User: The target is a PII-like signaling protein from Paraburkholderia.

Target sequence: MMKGYQLTFYTEQNKRHGHQTVVECLLSIAKVVGIHGATVVAAAEGVGHAGARHAARFFELADQPFQVIFAVTEGEAEALLEAVRAGNVPVFYTRCPIEFGLLGEHADTKHPVRR

Starting minibinder: SVDMSVKLKDKGKTYDVTLKPDGSVVVKYDGKTVNVPKSNVDEPLIYDDDNKTITYVMRLRMKDGDEDISLIVIVKRPRDSDKLEPVFLKRQKN

In silico complex, binder last:
Amino acid sequence: MMKGYQLTFYTEQNKRHGHQTVVECLLSIAKVVGIHGATVVAAAEGVGHAGARHAARFFELADQPFQVIFAVTEGEAEALLEAVRAGNVPVFYTRCPIEFGLLGEHADTKHPVRR
Amino acid sequence: SVDMSVKLKDKGKTYDVTLKPDGSVVVKYDGKTVNVPKSNVDEPLIYDDDNKTITYVMRLRMKDGDEDISLIVIVKRPRDSDKLEPVFLKRQKN
Repeated sequence: MMKGYQLTFYTEQNKRHGHQTVVECLLSIAKVVGIHGATVVAAAEGVGHAGARHAARFFELADQPFQVIFAVTEGEAEALLEAVRAGNVPVFYTRCPIEFGLLGEHADTKHPVRR
Repeated sequence: SVDMSVKLKDKGKTYDVTLKPDGSVVVKYDGKTVNVPKSNVDEPLIYDDDNKTITYVMRLRMKDGDEDISLIVIVKRPRDSDKLEPVFLKRQKN
């Protein structure tokens, strides 16, 4: 059992940052900062609840909402967020304290092995 | 080209990080010097911000005494300069 954070980034399937999507940027950054046992990225349906007229119309017509979710230690969270900031990736996020871990005979490994 | 050096901090400890042209990295801290060979430097993520600055996001795999650790190192430089500016360093136990 480890302590850390759930980091959730809220974006859209085709939202771009430079020549990459925001999703691609987040995954590339996670890889470089050494996040290997992170939660699988989930595509979620949702309604953007923005007060801005532009945001509401955009969500309804153009693009599927995506969430990119990581379960990370405090140090991994700091590194991921600093790298996202340094890359100027514009993305909304939440950070929630959690306990997390792998159950079974690999519970103490930081880099879980697939069976 | 030339060595590029920068000082970065984590938890009050200062790390002197030198990026060498051959892709290896020299890290100095607590009176120690660690030579991180290129094979232990994960392929850096490189961002070019409006052709003005280049940002490097790096992971260095090394030993600290008996511990295997990683240093996550984020630095910037102006495109026309070899002067590194510190952004972030974090020591992680592997």

Reply: Every structure and outcome here comes from computational prediction, not from measurement.

User: What does K93Y do? The binder's Lys93, on strand 8, has no lasting contact with the target.

Reply: It is predicted to be neutral. Tyrosine finds no steady partner either, so the starting design remains the incumbent.

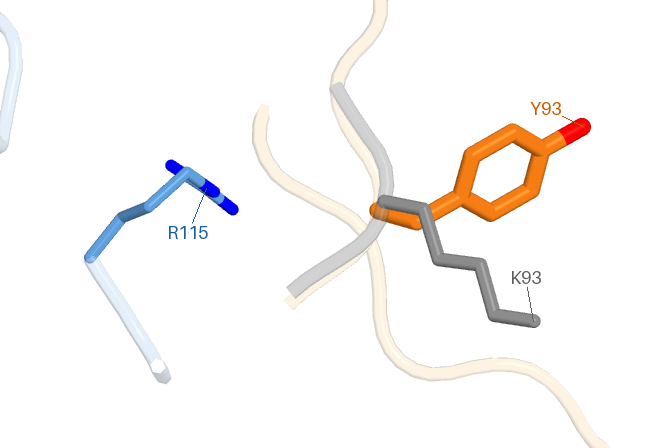
K93Y is shown with target Arg115, with the old side chain gray, the new one orange and the target residue blue. In every panel, a dashed line is a polar contact in that particular model; the description keeps to bonds found in a majority of the models.

User: And D42E/K83E? Neither Asp42 on binder strand 5 nor Lys83 in a binder loop touches the target consistently.

Reply: This mutant ranks better and becomes the incumbent. Glu42 rests against target Val32, which binder Val57 lets go of, while Glu83 stays out of contact. The longer reach at 42 may contribute, but neither mutation can be credited alone.

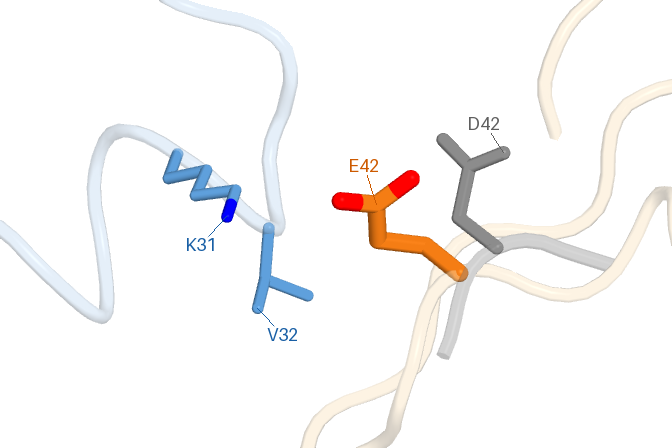
D42E is shown with target Lys31 and Val32.

User: What about Y47G/K93V? Tyr47 on strand 5 lies against target Ile29 and Gly87, and binder Lys93 now grazes target Arg115.

Reply: The pair is predicted to be tolerated, and is not kept. Gly47 makes a backbone hydrogen bond to target His17, and Val93 brushes target Lys110 and His111. The binder shifts, its Pro44, Ile46 and Asp49 gaining contacts as Leu45 loses them, which may offset the missing ring.

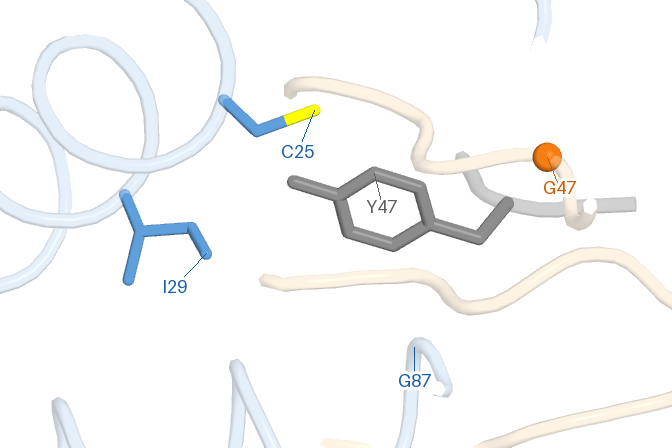
Y47G is shown with target Cys25, Ile29 and Gly87.

User: How does R59Y/F88R fare? Arg59 on strand 6 touches target Val32 and Gly34, and Phe88 on strand 8 covers target Glu78, Ala79 and Glu82.

Reply: It underperforms in silico. Tyr59 keeps only Val32. Arg88 forms salt bridges with both glutamates but leaves Ala79, and the binder shifts. Exposed charge pairs may be a poor trade for a ring lying on a helix, though either mutation could be responsible.

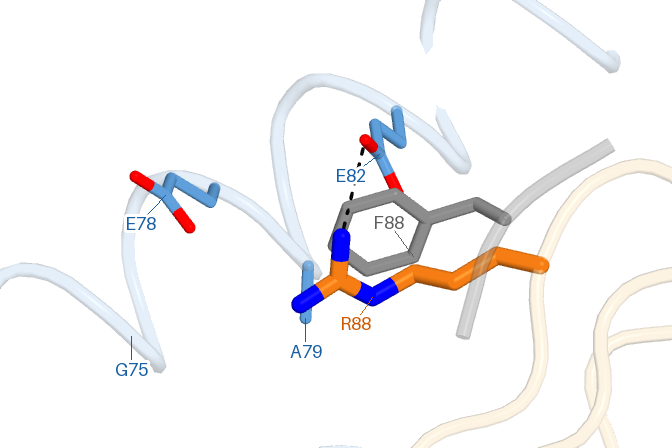
F88R is shown with target Gly75, Glu78, Ala79 and Glu82.

User: And Q92F? Gln92 on strand 8 only skims target Val33, Gly75, Glu76 and Ala79.

Reply: This is expected to help, and it is carried forward. Phe92 settles onto target Gly75, Glu76 and Ala79, although binder Arg59 loses target Gly34 and binder Ile72 loses target Ala79. Glycine and alanine leave the helix surface open, which probably suits a flat ring.

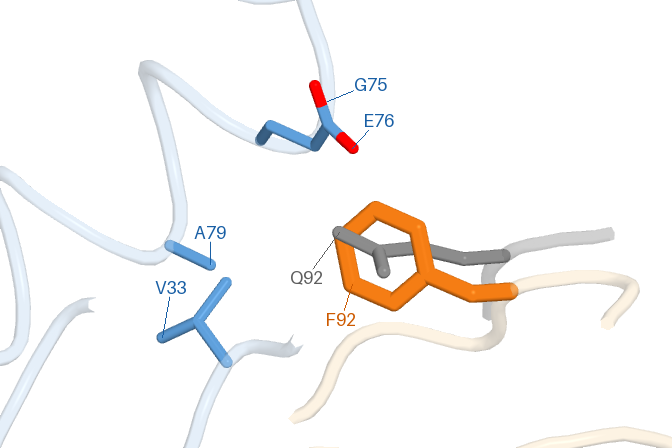
Q92F is shown with target Val33, Gly75, Glu76 and Ala79.

User: What happens with P44L? Pro44 on strand 5 has no regular target partner.

Reply: The mutant outperforms the incumbent in silico and replaces it. Leu44 meets target Ser28 and Ile29, and binder Ile46 gains target Cys25, Ile29 and Gly87, while binder Leu45 leaves the interface. Leucine adds hydrophobic reach and removes proline's backbone constraint, plausibly letting the strand present different side chains.

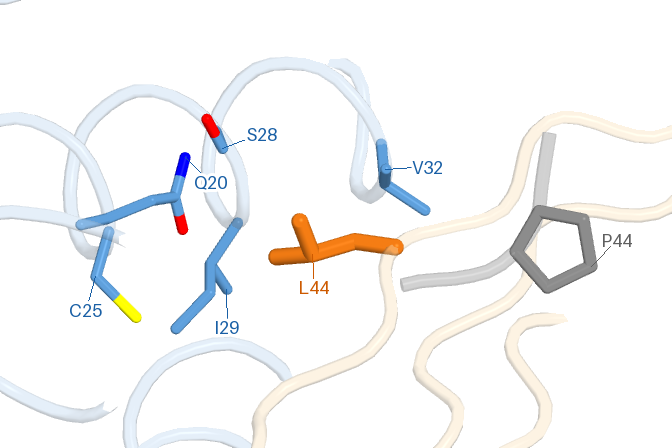
P44L is shown with target Gln20, Cys25, Ser28, Ile29 and Val32.

User: What about L44Y/V57F? Leu44 sits on target Ser28 and Ile29, and Val57 on strand 6 now touches target Val32 and Ala83.

Reply: Together they are expected to hurt. Tyr44 adds target Cys25 and a hydrogen bond to target Gln20, and Phe57 adds target Ile29. However, binder Ile46 loses target Ile29 and Gly87, and binder Asp48 loses target His17. One or both rings may crowd their neighbors aside.

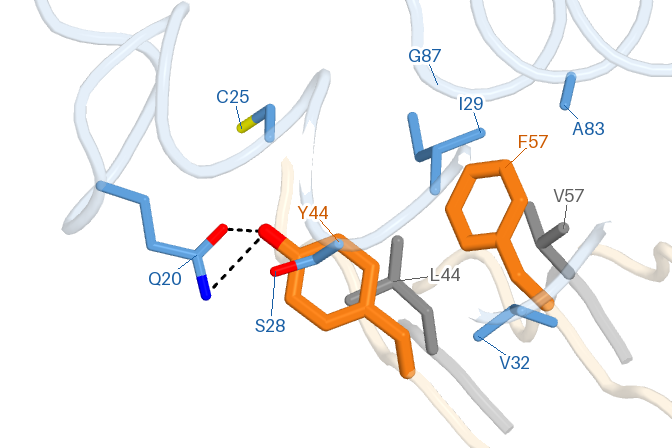
L44Y/V57F is shown with target Gln20, Cys25, Ser28, Ile29, Val32, Ala83 and Gly87.

User: And I72V? Ile72 on strand 7 leans on target Val33.

Reply: The ranking hardly moves, so isoleucine stays. Valine still reaches Val33, suggesting that the extra carbon is dispensable.

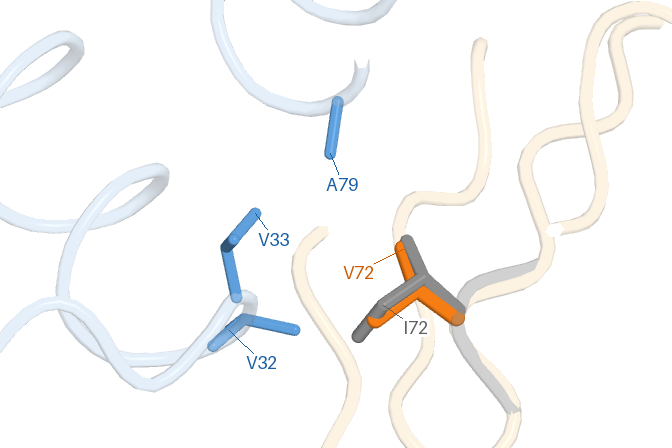
I72V is shown with target Val32, Val33 and Ala79.

User: What does N51Q do? Asn51, in a binder loop, just grazes target Asn88.

Reply: It is predicted to be neutral and is set aside. The longer amide makes the same glancing contact.

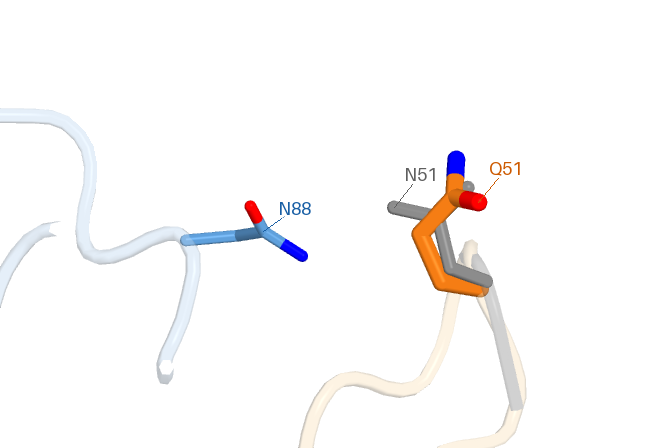
N51Q is shown with target Asn88.

User: How about D48N/F92V? Asp48 on strand 5 touches target His17 and hydrogen-bonds to target Asn88, while Phe92 covers target Gly75 and Glu76.

Reply: This mutant ranks far worse. Asn48 keeps the hydrogen bond but loses its packing against His17 and Asn88, Val92 falls out of contact, and binder Tyr47 leaves target His19. The cost could come from the lost charge, the lost ring or both.

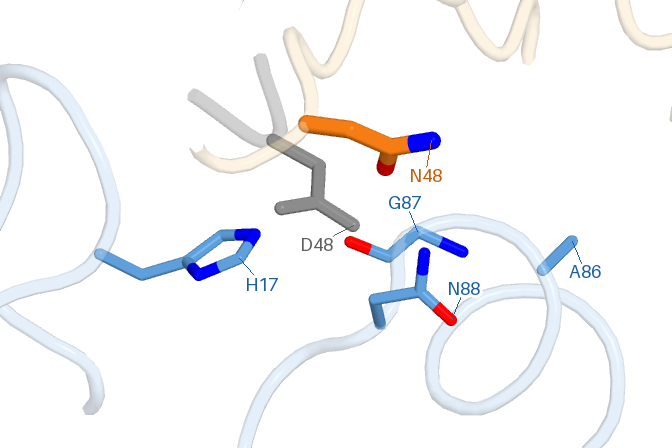
D48N is shown with target His17, Ala86, Gly87 and Asn88.

User: And V57F alone, where valine sits against target Val32 and Ala83?

Reply: It is predicted to be severely damaging. Phe57 keeps both partners and adds target Ile29 and Val33, so lost contacts do not explain it. The ring is probably too bulky for this spot between two target helices. That could also account for the L44Y/V57F result, without Tyr44 being at fault.

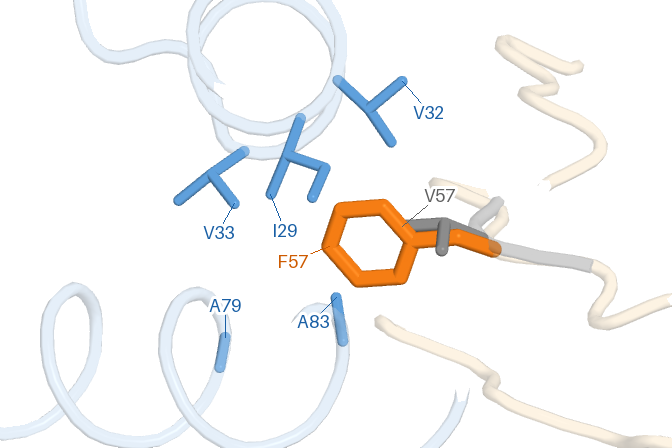
V57F is shown with target Ile29, Val32, Val33, Ala79 and Ala83.

User: What about N51H, at the loop asparagine that brushes target Asn88?

Reply: It ranks level with the incumbent, which stays. His51 makes fuller contact with Asn88, but binder Thr55 loses target Gly87, and the two changes may cancel.

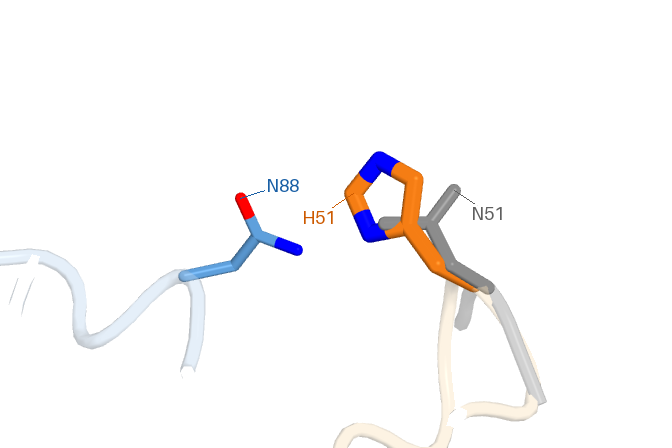
N51H is shown with target Asn88.

User: How does E42R fare? Glu42 on strand 5 now only skims target Lys31 and Val32.

Reply: The charge reversal is predicted to be tolerated, and is not adopted. Arg42 lies along Lys31 and hydrogen-bonds to its backbone, and binder Arg59 bonds to the backbone of target Val33. Such bonds may gain little because they replace bonds to water.

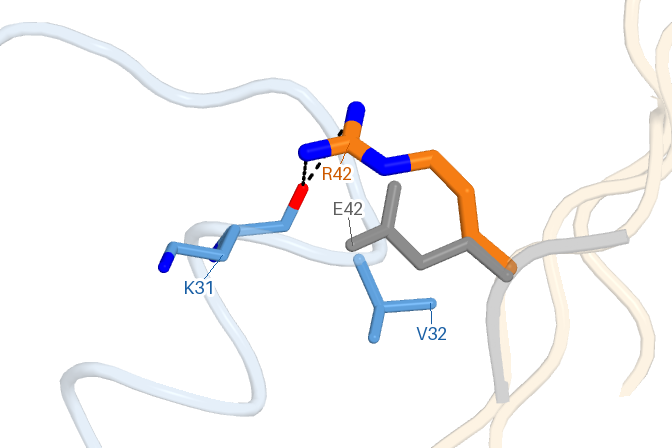
E42R is shown with target Lys31 and Val32.

User: And M4L? Met4 on strand 1 lies away from the target.

Reply: No real change is expected, and methionine stays. Leu4 is also out of reach. Binder Lys76 picks up contact with target Ala86, without evident benefit.

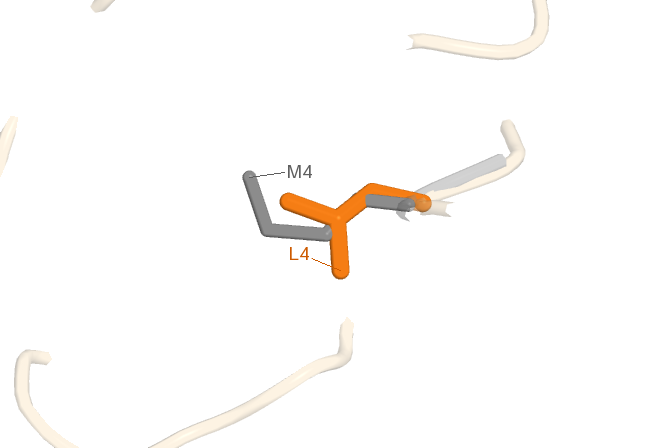
M4L is shown with no target residue near enough to draw.

User: What does I72Y do, where isoleucine rests on target Val33?

Reply: It underperforms badly in silico. Tyr72 hydrogen-bonds to the backbone of Val33 and touches target Ala79, but binder Val57, Lys90 and Phe92 lose target Val32, Gly75 and Glu76, respectively. The large polar ring probably props the sheet away from the helices.

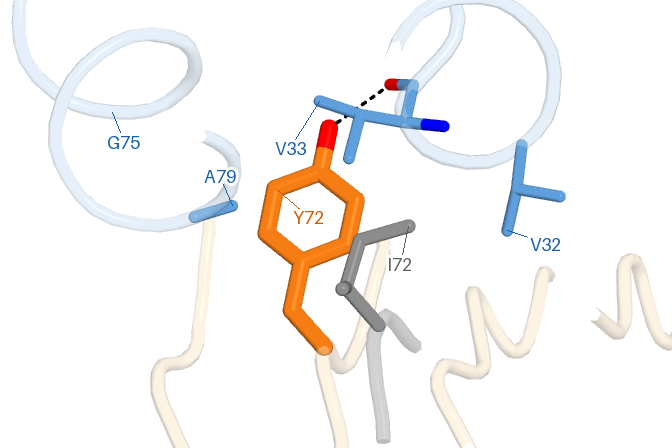
I72Y is shown with target Val32, Val33, Gly75 and Ala79.

User: And E42P, at the glutamate that grazes target Lys31 and Val32?

Reply: Proline is predicted to be neutral and is not kept. It only brushes Val32, so little seems to depend on this side chain.

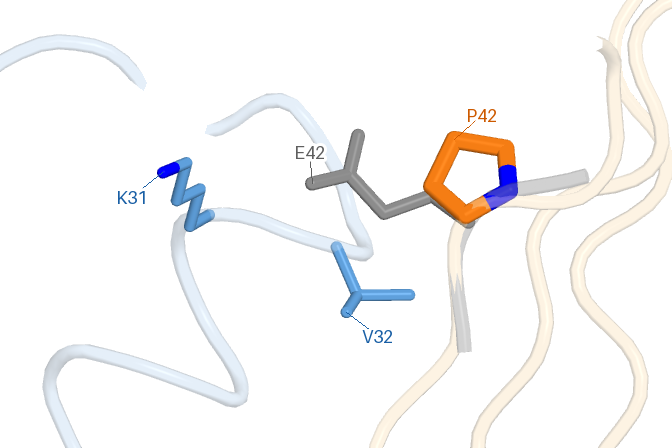
E42P is shown with target Lys31 and Val32.

User: What about Y47E? Tyr47 on strand 5 now lies against target His19.

Reply: The mutant ranks about the same, leaving the incumbent in place. Glu47 makes only faint contact with target His17, Gly18 and His19, suggesting that the ring adds little at this loop.

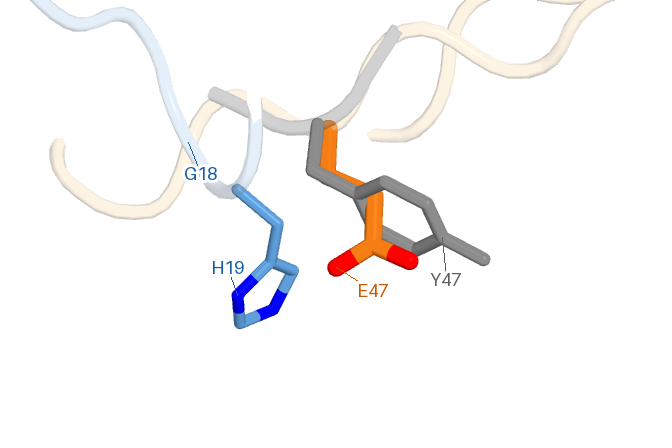
Y47E is shown with target Gly18 and His19.

User: How about E42N, again replacing the light contact with target Lys31 and Val32?

Reply: It is expected neither to help nor to hurt, so glutamate stays. Asn42 just skims Val32. With arginine and proline also tolerated, the earlier gain from D42E/K83E is hard to attribute to a specific glutamate contact here.

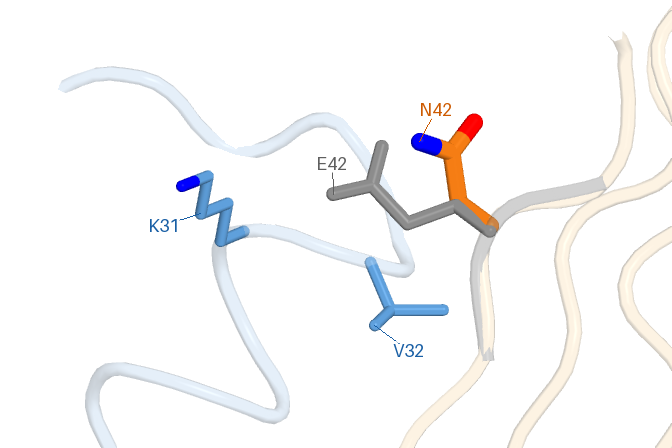
E42N is shown with target Lys31 and Val32.

User: And D48E? Asp48 nestles against target His17 and Asn88, hydrogen-bonding to the latter.

Reply: This is predicted to be strongly deleterious. The mutant cannot be placed reliably on the target, so its contacts are unknown. Since the charge is unchanged, the extra length probably spoils a close fit between the target's loops.

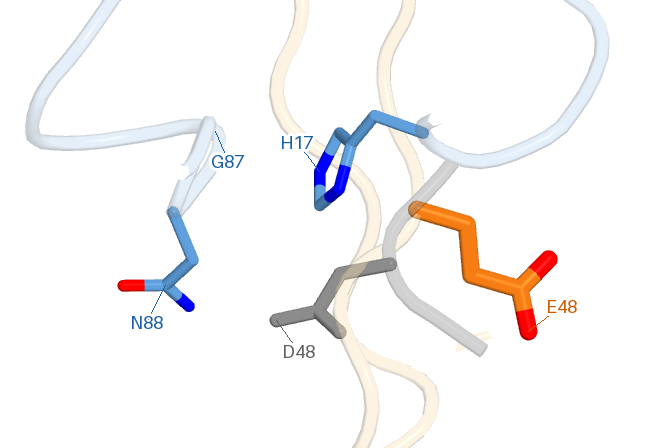
D48E is overlaid on the earlier design's pose, with target His17, Gly87 and Asn88.

User: Which design comes out best overall?

Reply: The one carrying D42E/P44L/K83E/Q92F ranks far better than the start, and its interface is predicted with confidence.

Final sequence: SVDMSVKLKDKGKTYDVTLKPDGSVVVKYDGKTVNVPKSNVEELLIYDDDNKTITYVMRLRMKDGDEDISLIVIVKRPRDSDELEPVFLKRFKN

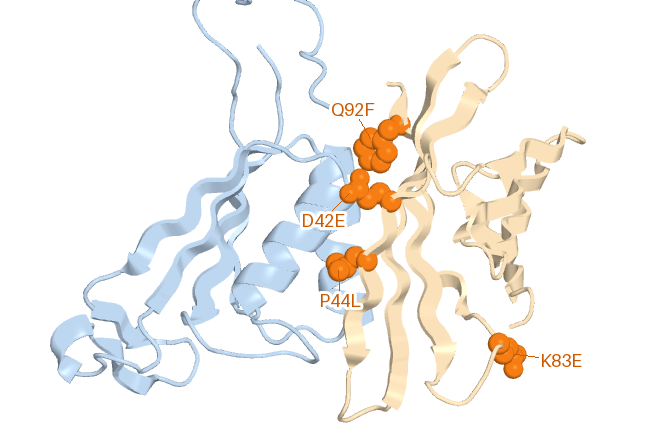
The whole final complex is shown with the target pale blue, the binder pale orange and side chains that differ from the start as orange spheres.

User: What does this target want from a binder?

Reply: The predictions favor a sheet that lays hydrophobic side chains across two target helices. Binder Leu44 and Ile46 cover the patch around target Ile29, and binder Ile74 meets target Glu82 and Ala83. Phenylalanine is favored at binder position 92, over target Gly75 and Glu76, and possibly at 88, which is never changed alone. In the center, the predictions prefer compact branched residues: valine at 57, and isoleucine or valine at 72.

Polar contacts line the rim. Binder Asp48 bonds to target Asn88, binder Thr55 and Lys76 bond to the backbone of target Ala86, and binder Lys90 pairs with target Glu78, though of these only Asp48 is probed by mutation.

Binder positions 4, 42, 47, 51 and 93 appear permissive. The changes to avoid are aromatic bulk at 57 or 72 and a longer acid at 48, and added contacts or hydrogen bonds do not by themselves improve predicted binding.